The target was a ryanodine receptor (Ryr) domain-containing protein, possibly a single domain of it, and the binder was a 122-residue nanobody.

Target sequence: MNQNIELIAKVCHSVNKAYCESINDFSQVDWEDAPEWQVDSAINGVKYHLENDVTPEQSHESWLKQKLEEGWVYGKEKDAELKTHPCIMRYDELPKRQQAKDKLFKSVVDSFKGQQHV

Starting nanobody: QVQLQESGGGLVQAGGSLRLSCAKSGRTIPLIAMGWFRQAPGKEREFVAAIGWNSGRANYADSVKGRFTILRDKGMNTAYLQMNSLEPEDTAVYYCAADADPMVFEGGYDFWGQGTQVTVSS

The site was mostly helical, taking in the target's stretch from Glu36 to Lys47, the segment from His60 to Glu70, and loop residues between Lys78 and Cys87. Numbering runs sequentially along each chain, without an antibody scheme. All structures and effects described here are a model's predictions, unverified by experiment. Each mutant was built on, and compared with, the incumbent, the best design up to that point. The first incumbent, the starting nanobody, had no reliable pose on the target.

## Mutant 1: D101Y

D101Y exchanged an acid in the binder's CDR3, which had no assignable contacts, for an aromatic ring. The incumbent was predicted to remain the better binder. The mutant also lacked a dependable pose, so contacts could not explain the difference.

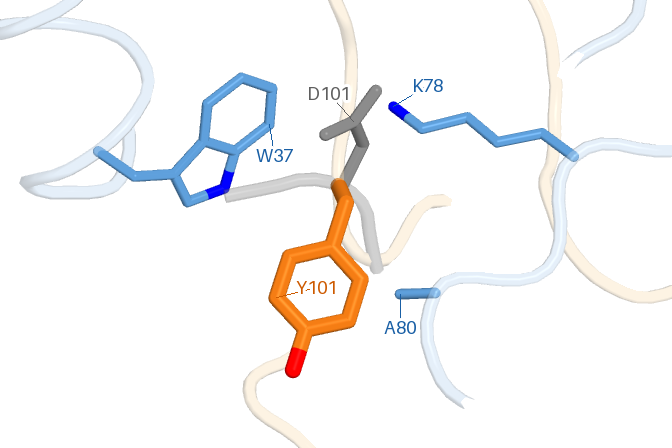
D101Y near target Trp37, Lys78 and Ala80, with the old side chain in gray, the new one in orange and target residues in blue. Only one of the repeated predictions is pictured each time, with dashes for its possible hydrogen bonds; the text follows the consensus of the predictions, so the two can differ.

## Mutant 2: I32T/D101N

I32T made a CDR1 side chain smaller and polar, while D101N removed the CDR3 charge; neither original residue had known partners. Together they weakened predicted binding. The pose stayed uncertain, and their effects could not be separated.

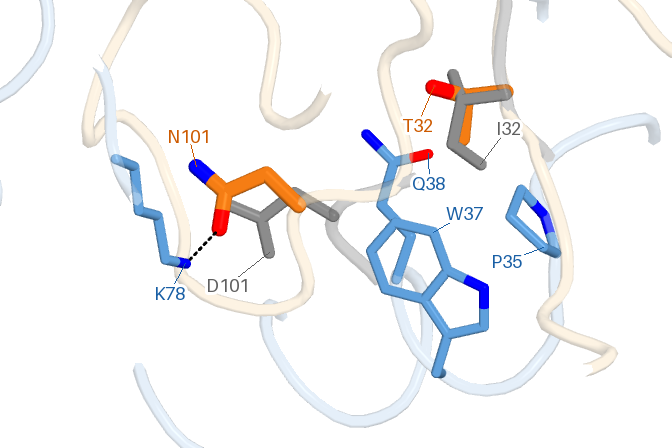
I32T/D101N near target Pro35, Trp37, Gln38 and Lys78.

## Mutant 3: D101Y/G107E

D101Y returned alongside G107E, which put an acid in place of a flexible CDR3 glycine, still with no established contacts. The modelled interaction lost strength against the incumbent, and again no trustworthy pose emerged. Every mutant lacking binder Asp101 had fallen short, hinting that this acid was useful.

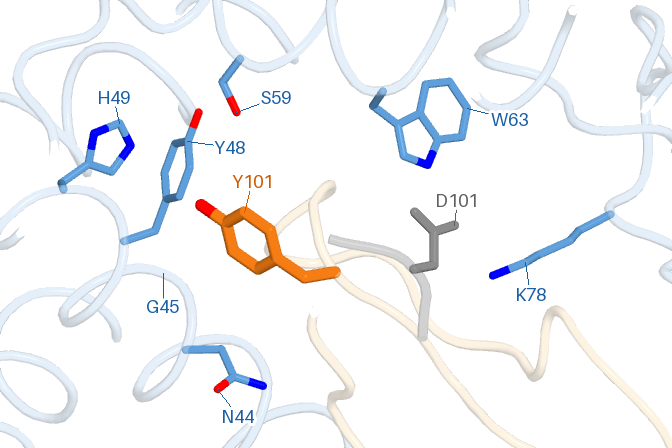
D101Y in the double mutant, with target Asn44, Tyr48, Trp63 and Lys78.

## Mutant 4: N54Y

N54Y replaced a CDR2 asparagine, whose partners were undefined, with tyrosine. The mutant was predicted to outperform the incumbent by a wide margin and took its place. A defined pose appeared, with binder Tyr54 lying against target Ile43 and hydrogen bonding through its backbone to target Asp40. The ring probably covered a nonpolar patch that asparagine could not, anchoring the loop.

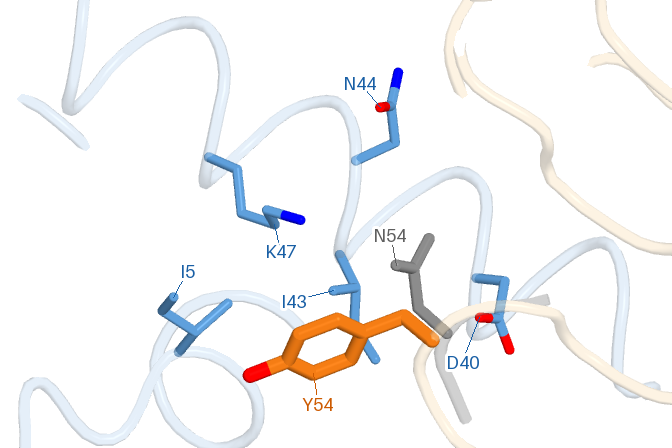
N54Y among target Ile5, Asp40, Ile43, Asn44 and Lys47.

## Mutant 5: F105D/G107D

F105D/G107D introduced two acids into CDR3. Binder Phe105 had rested against the target's Asn16 and its own Phe105, while binder Gly107 had grazed target Trp37 and Lys78. The pair greatly weakened computed binding, and the pose became unreliable. Trading a packed ring for a charge was a plausible cause, although either substitution could have contributed.

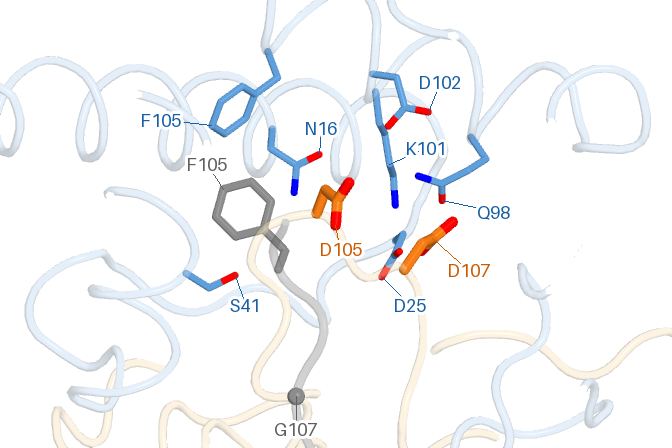
F105D/G107D with target Asn16, Ser41, Asp102 and Phe105.

## Mutant 6: R27Y

R27Y changed a CDR1 arginine that formed a salt bridge with target Glu70. The variant's predicted interaction was far weaker than the incumbent's. Tyr27 found no lasting partner, and binder Arg57 lost its packing on target Val39. A neutral ring could not replace the charge pairing, which may have been part of the cost.

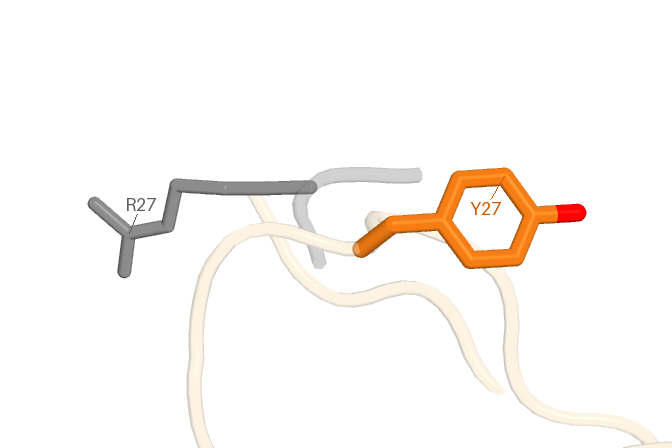
R27Y, with no target residue near enough to be drawn.

## Mutant 7: G107V

G107V added a branched side chain where the CDR3 glycine had brushed target Trp37 and Lys78. The incumbent was expected to stay much the better binder. Val107 did pack on Trp37, but binder Phe105 lost contact with target Phe105. Glycine allows backbone shapes that valine resists, so the new contact may have come at the expense of the loop's fit.

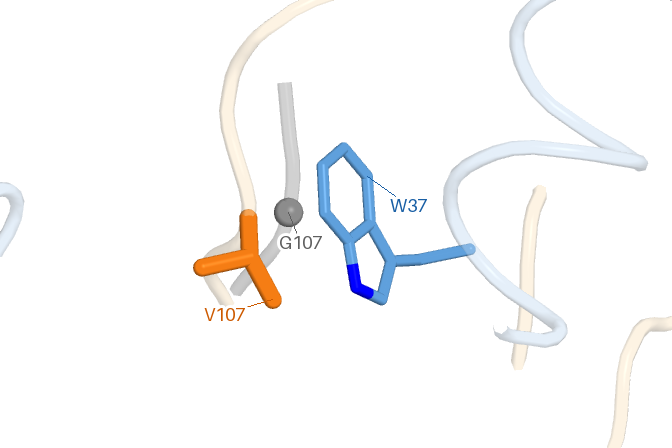
G107V beside target Trp37.

## Mutant 8: I32N

I32N put an amide at a CDR1 position that packed on target Trp37, Asp40, Ser41 and Asn44. Predicted binding was about unchanged, and the incumbent stayed. Asn32 kept the Ser41 contact and hydrogen bonded to Asn44, as did the backbone of binder Leu31, while binder Ala33 settled against Trp37.

These gains apparently offset the loss of three binder contacts: Arg27 with target Glu70, Arg57 with target Val39, and Asp101 with target Trp63. Losing the Arg27 salt bridge was therefore not always costly.

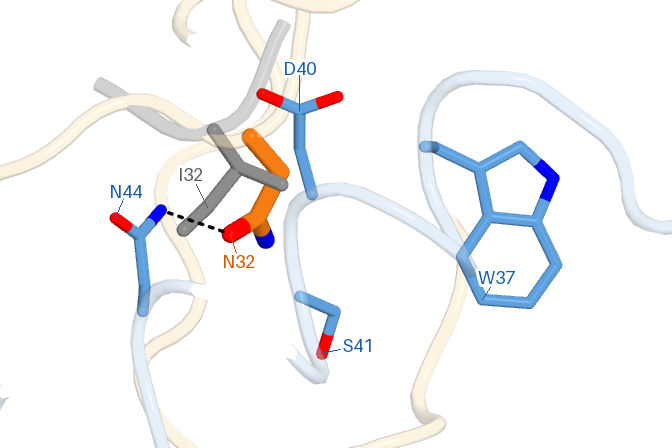
I32N with target Trp37, Asp40, Ser41 and Asn44.

## Mutant 9: I51L

I51L moved the branch point of a CDR2 side chain that made only marginal contact with target Glu36. The modelled interaction lost strength. Leu51 was just as peripheral, but the pose shifted and binder Arg57 left target Val39. The effect was probably indirect, perhaps through the way this residue supported its loop.

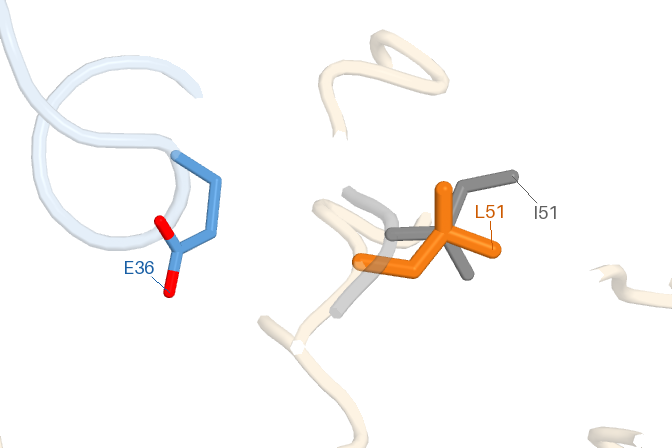
I51L beside target Glu36.

## Mutant 10: Y54N/F105W

Y54N removed the CDR2 ring from target Ile43, and F105W enlarged the CDR3 ring that lay against target Asn16 and Phe105. The prediction favored the incumbent by far, and the mutant had no reliable pose. Since earlier designs with Asn54 also lacked one, the reversion might have sufficed, leaving tryptophan's own effect unknown.

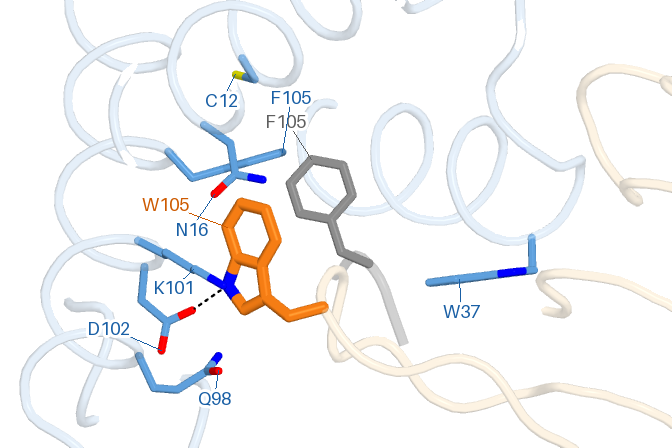
F105W in the double mutant, with target Cys12, Asn16, Trp37 and Phe105.

## Mutant 11: P30I/M103R

P30I replaced a CDR1 proline that skimmed target Asn44, and M103R replaced a CDR3 methionine packed on target Trp63 and Cys87. The pair strengthened predicted binding, and both were carried forward. Ile30 still hardly reached Asn44. Arg103 kept methionine's packing while adding a hydrogen bond to target His60 and a salt bridge to target Asp102, although binder Asp101 stopped packing on Trp63. Arginine's long stem and charged tip seemed well matched to this spot, but the credit could not be divided between the substitutions.

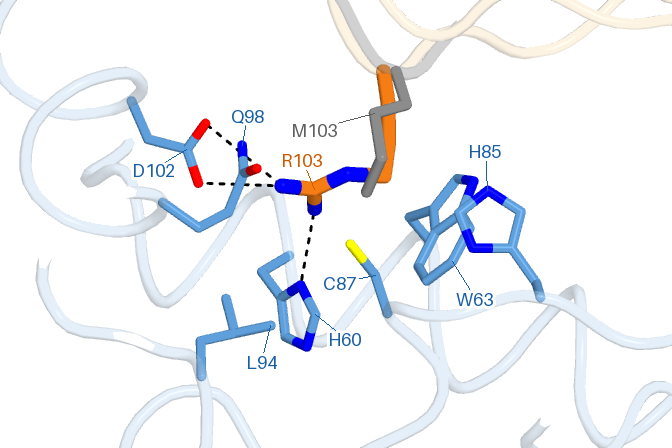
M103R with target His60, Trp63, Cys87 and Asp102.

## Mutant 12: A33N

A33N enlarged a CDR1 alanine in light contact with target Glu36 and Trp37. The variant's computed interaction fell far below the incumbent's, and its pose became uncertain. Possibly there was little room here, and no partner for a buried amide.

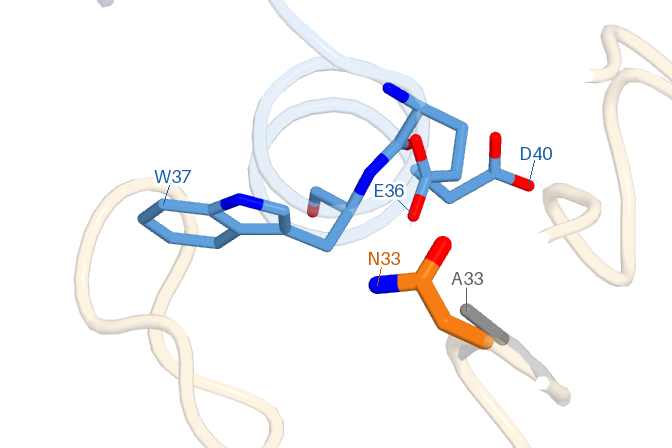
A33N laid onto the incumbent's pose, near target Glu36, Trp37 and Asp40.

## Mutant 13: R103T

R103T shortened the CDR3 residue that engaged target His60, Trp63, Cys87 and Asp102. The incumbent was predicted to bind better. Thr103 retained only Trp63, and binder Phe105 lost its contacts with target His13, Ser41 and Ala42. A new salt bridge from binder Asp99 to target Lys78 and renewed packing of binder Asp101 on Trp63 did not compensate. This suggested that arginine's reach and charge mattered, and that it helped seat the rest of CDR3.

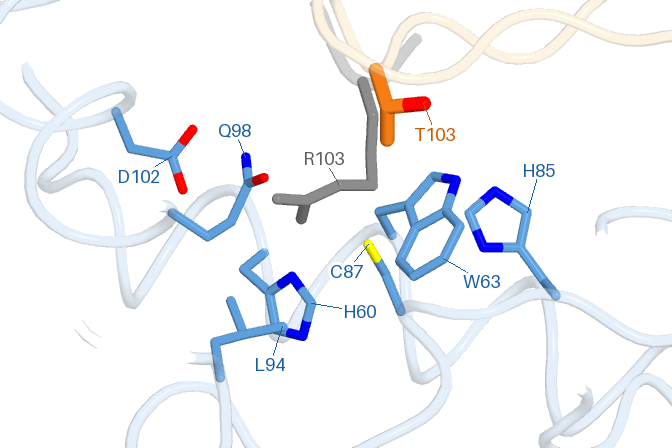
R103T with target His60, Trp63, Cys87 and Asp102.

## Mutant 14: A50N

A50N put an amide in place of a CDR2 alanine packed against target Glu36. The substitution sharply weakened predicted binding and left no dependable pose. A close fit around the methyl group may have left no space for anything larger.

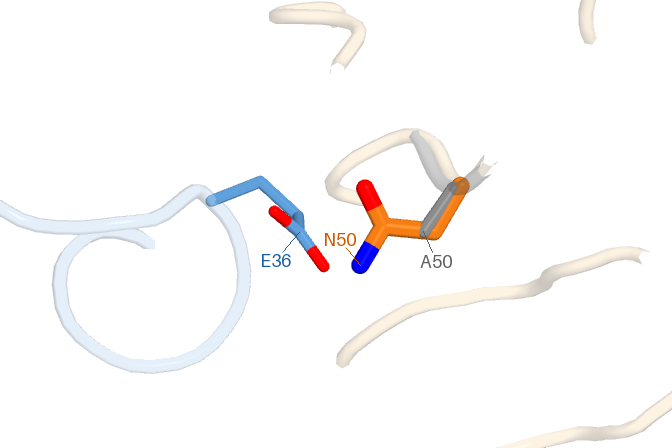
A50N laid onto the incumbent's pose, beside target Glu36.

## Mutant 15: D99E

D99E lengthened a CDR3 acid that lightly touched target Trp37 and Lys78. The modelled interaction was weaker than the incumbent's. Glu99 only grazed Trp37, and although binder Ala33 gained packing there, binder Phe105 lost its backbone hydrogen bond to target Ser41 and its contact with Ala42. With the charge conserved, the extra length probably disturbed the loop.

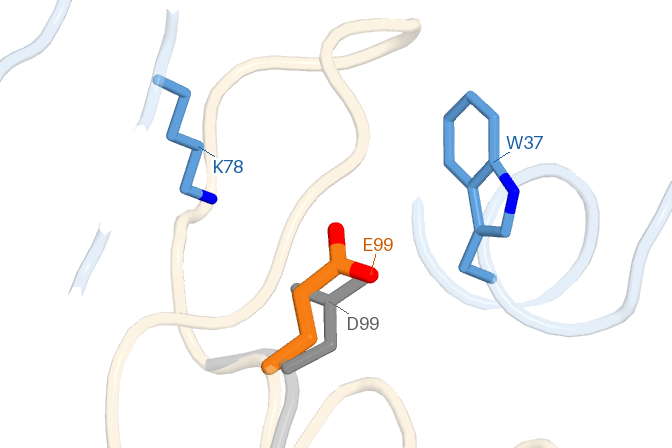
D99E with target Trp37 and Lys78.

## Mutant 16: A33F

A33F placed a large ring at the CDR1 alanine bordering target Glu36 and Trp37. The incumbent was again expected to be the better binder. Phe33 packed on target Asp40, Ser41 and Asn44, but the pose shifted and binder Ile32 lost the first two of these. Binder Val2 reached target Gln66, while binder Arg27 swapped target Glu70 for Glu69 and came near the like charge of Lys65.

The ring seemed to win its contacts by displacing a neighbor. Alanine beat both replacements, though size alone could not explain why asparagine fared worse than phenylalanine.

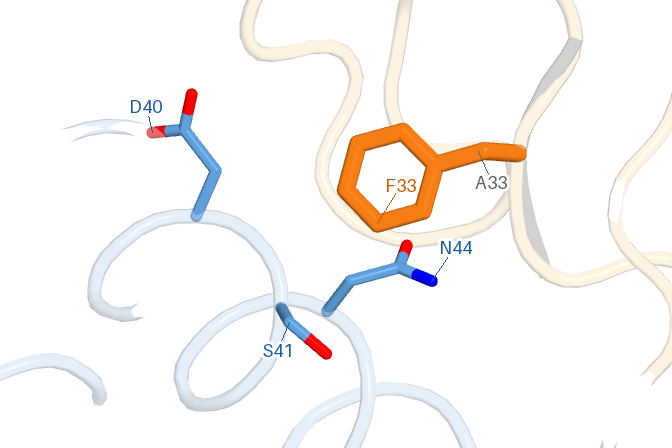
A33F with target Asp40, Ser41 and Asn44.

## Mutant 17: P102Q

P102Q replaced a CDR3 proline packed on target Trp63 with a flexible polar residue. It strengthened predicted binding and was kept. Gln102 gave up that packing and hydrogen bonded to target Asn44. The amide probably suited this polar neighbor, and removing proline may also have relaxed the loop.

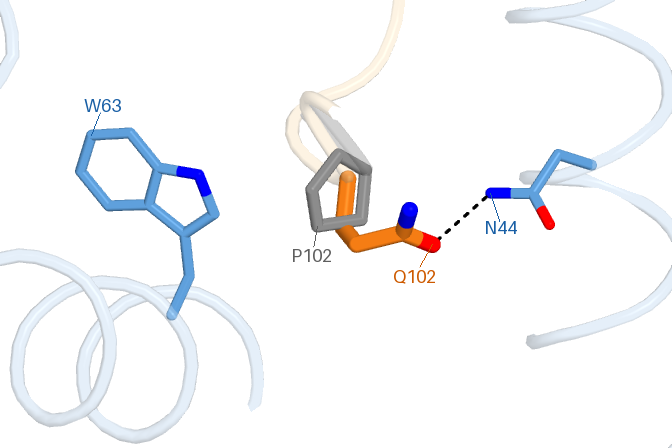
P102Q with target Asn44 and Trp63.

## The resulting nanobody

The best design overall carried P30I/N54Y/P102Q/M103R. It had a confidently modelled interface and was predicted to bind far better than the starting nanobody.

Final sequence: QVQLQESGGGLVQAGGSLRLSCAKSGRTIILIAMGWFRQAPGKEREFVAAIGWYSGRANYADSVKGRFTILRDKGMNTAYLQMNSLEPEDTAVYYCAADADQRVFEGGYDFWGQGTQVTVSS

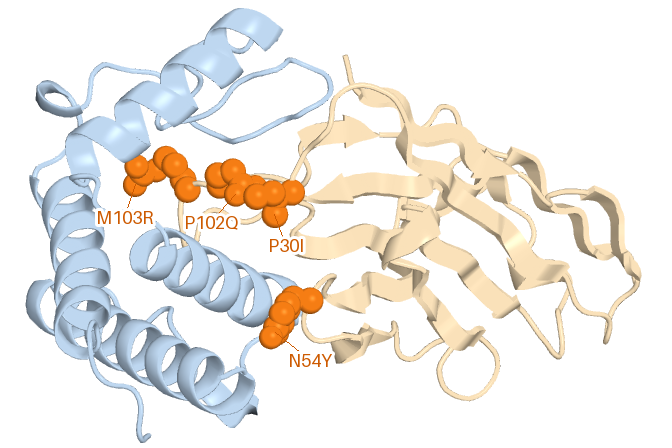
The final complex, with the target in pale blue, the binder in pale orange and side chains that differ from the start as orange spheres.

## What the predictions favor

In CDR2, the predictions favored an aromatic residue at binder position 54. Tyrosine there packed on target Ile43 and Lys47 and hydrogen bonded to Asn2, while binder residues 53 to 55 all bonded to target Asp40 through their backbones.

In CDR3, they favored a long, positive side chain at 103, spanning target Trp63 and Cys87 to reach His60 and Asp102, and a hydrogen-bonding amide at 102 facing target Asn44. Binder Phe105 supplied a ring against target His13, Asn16, Ala42 and Phe105, and several losing mutants disturbed it. Charge pairs completed the interface: binder Asp101 and Asp110 with target Lys78, Asp110 also with Lys67, and binder Arg27 and Arg45 with target Glu70 and Glu81, respectively. Binder position 32 accepted either isoleucine or asparagine.

The predictions argued against enlarging binder Ala33, Ala50 or Gly107, shortening Arg103, or replacing Arg27 with a neutral ring. Even conservative changes at Ile51 and Asp99 were disfavored, and a new contact was a poor bargain when it unseated those already in place.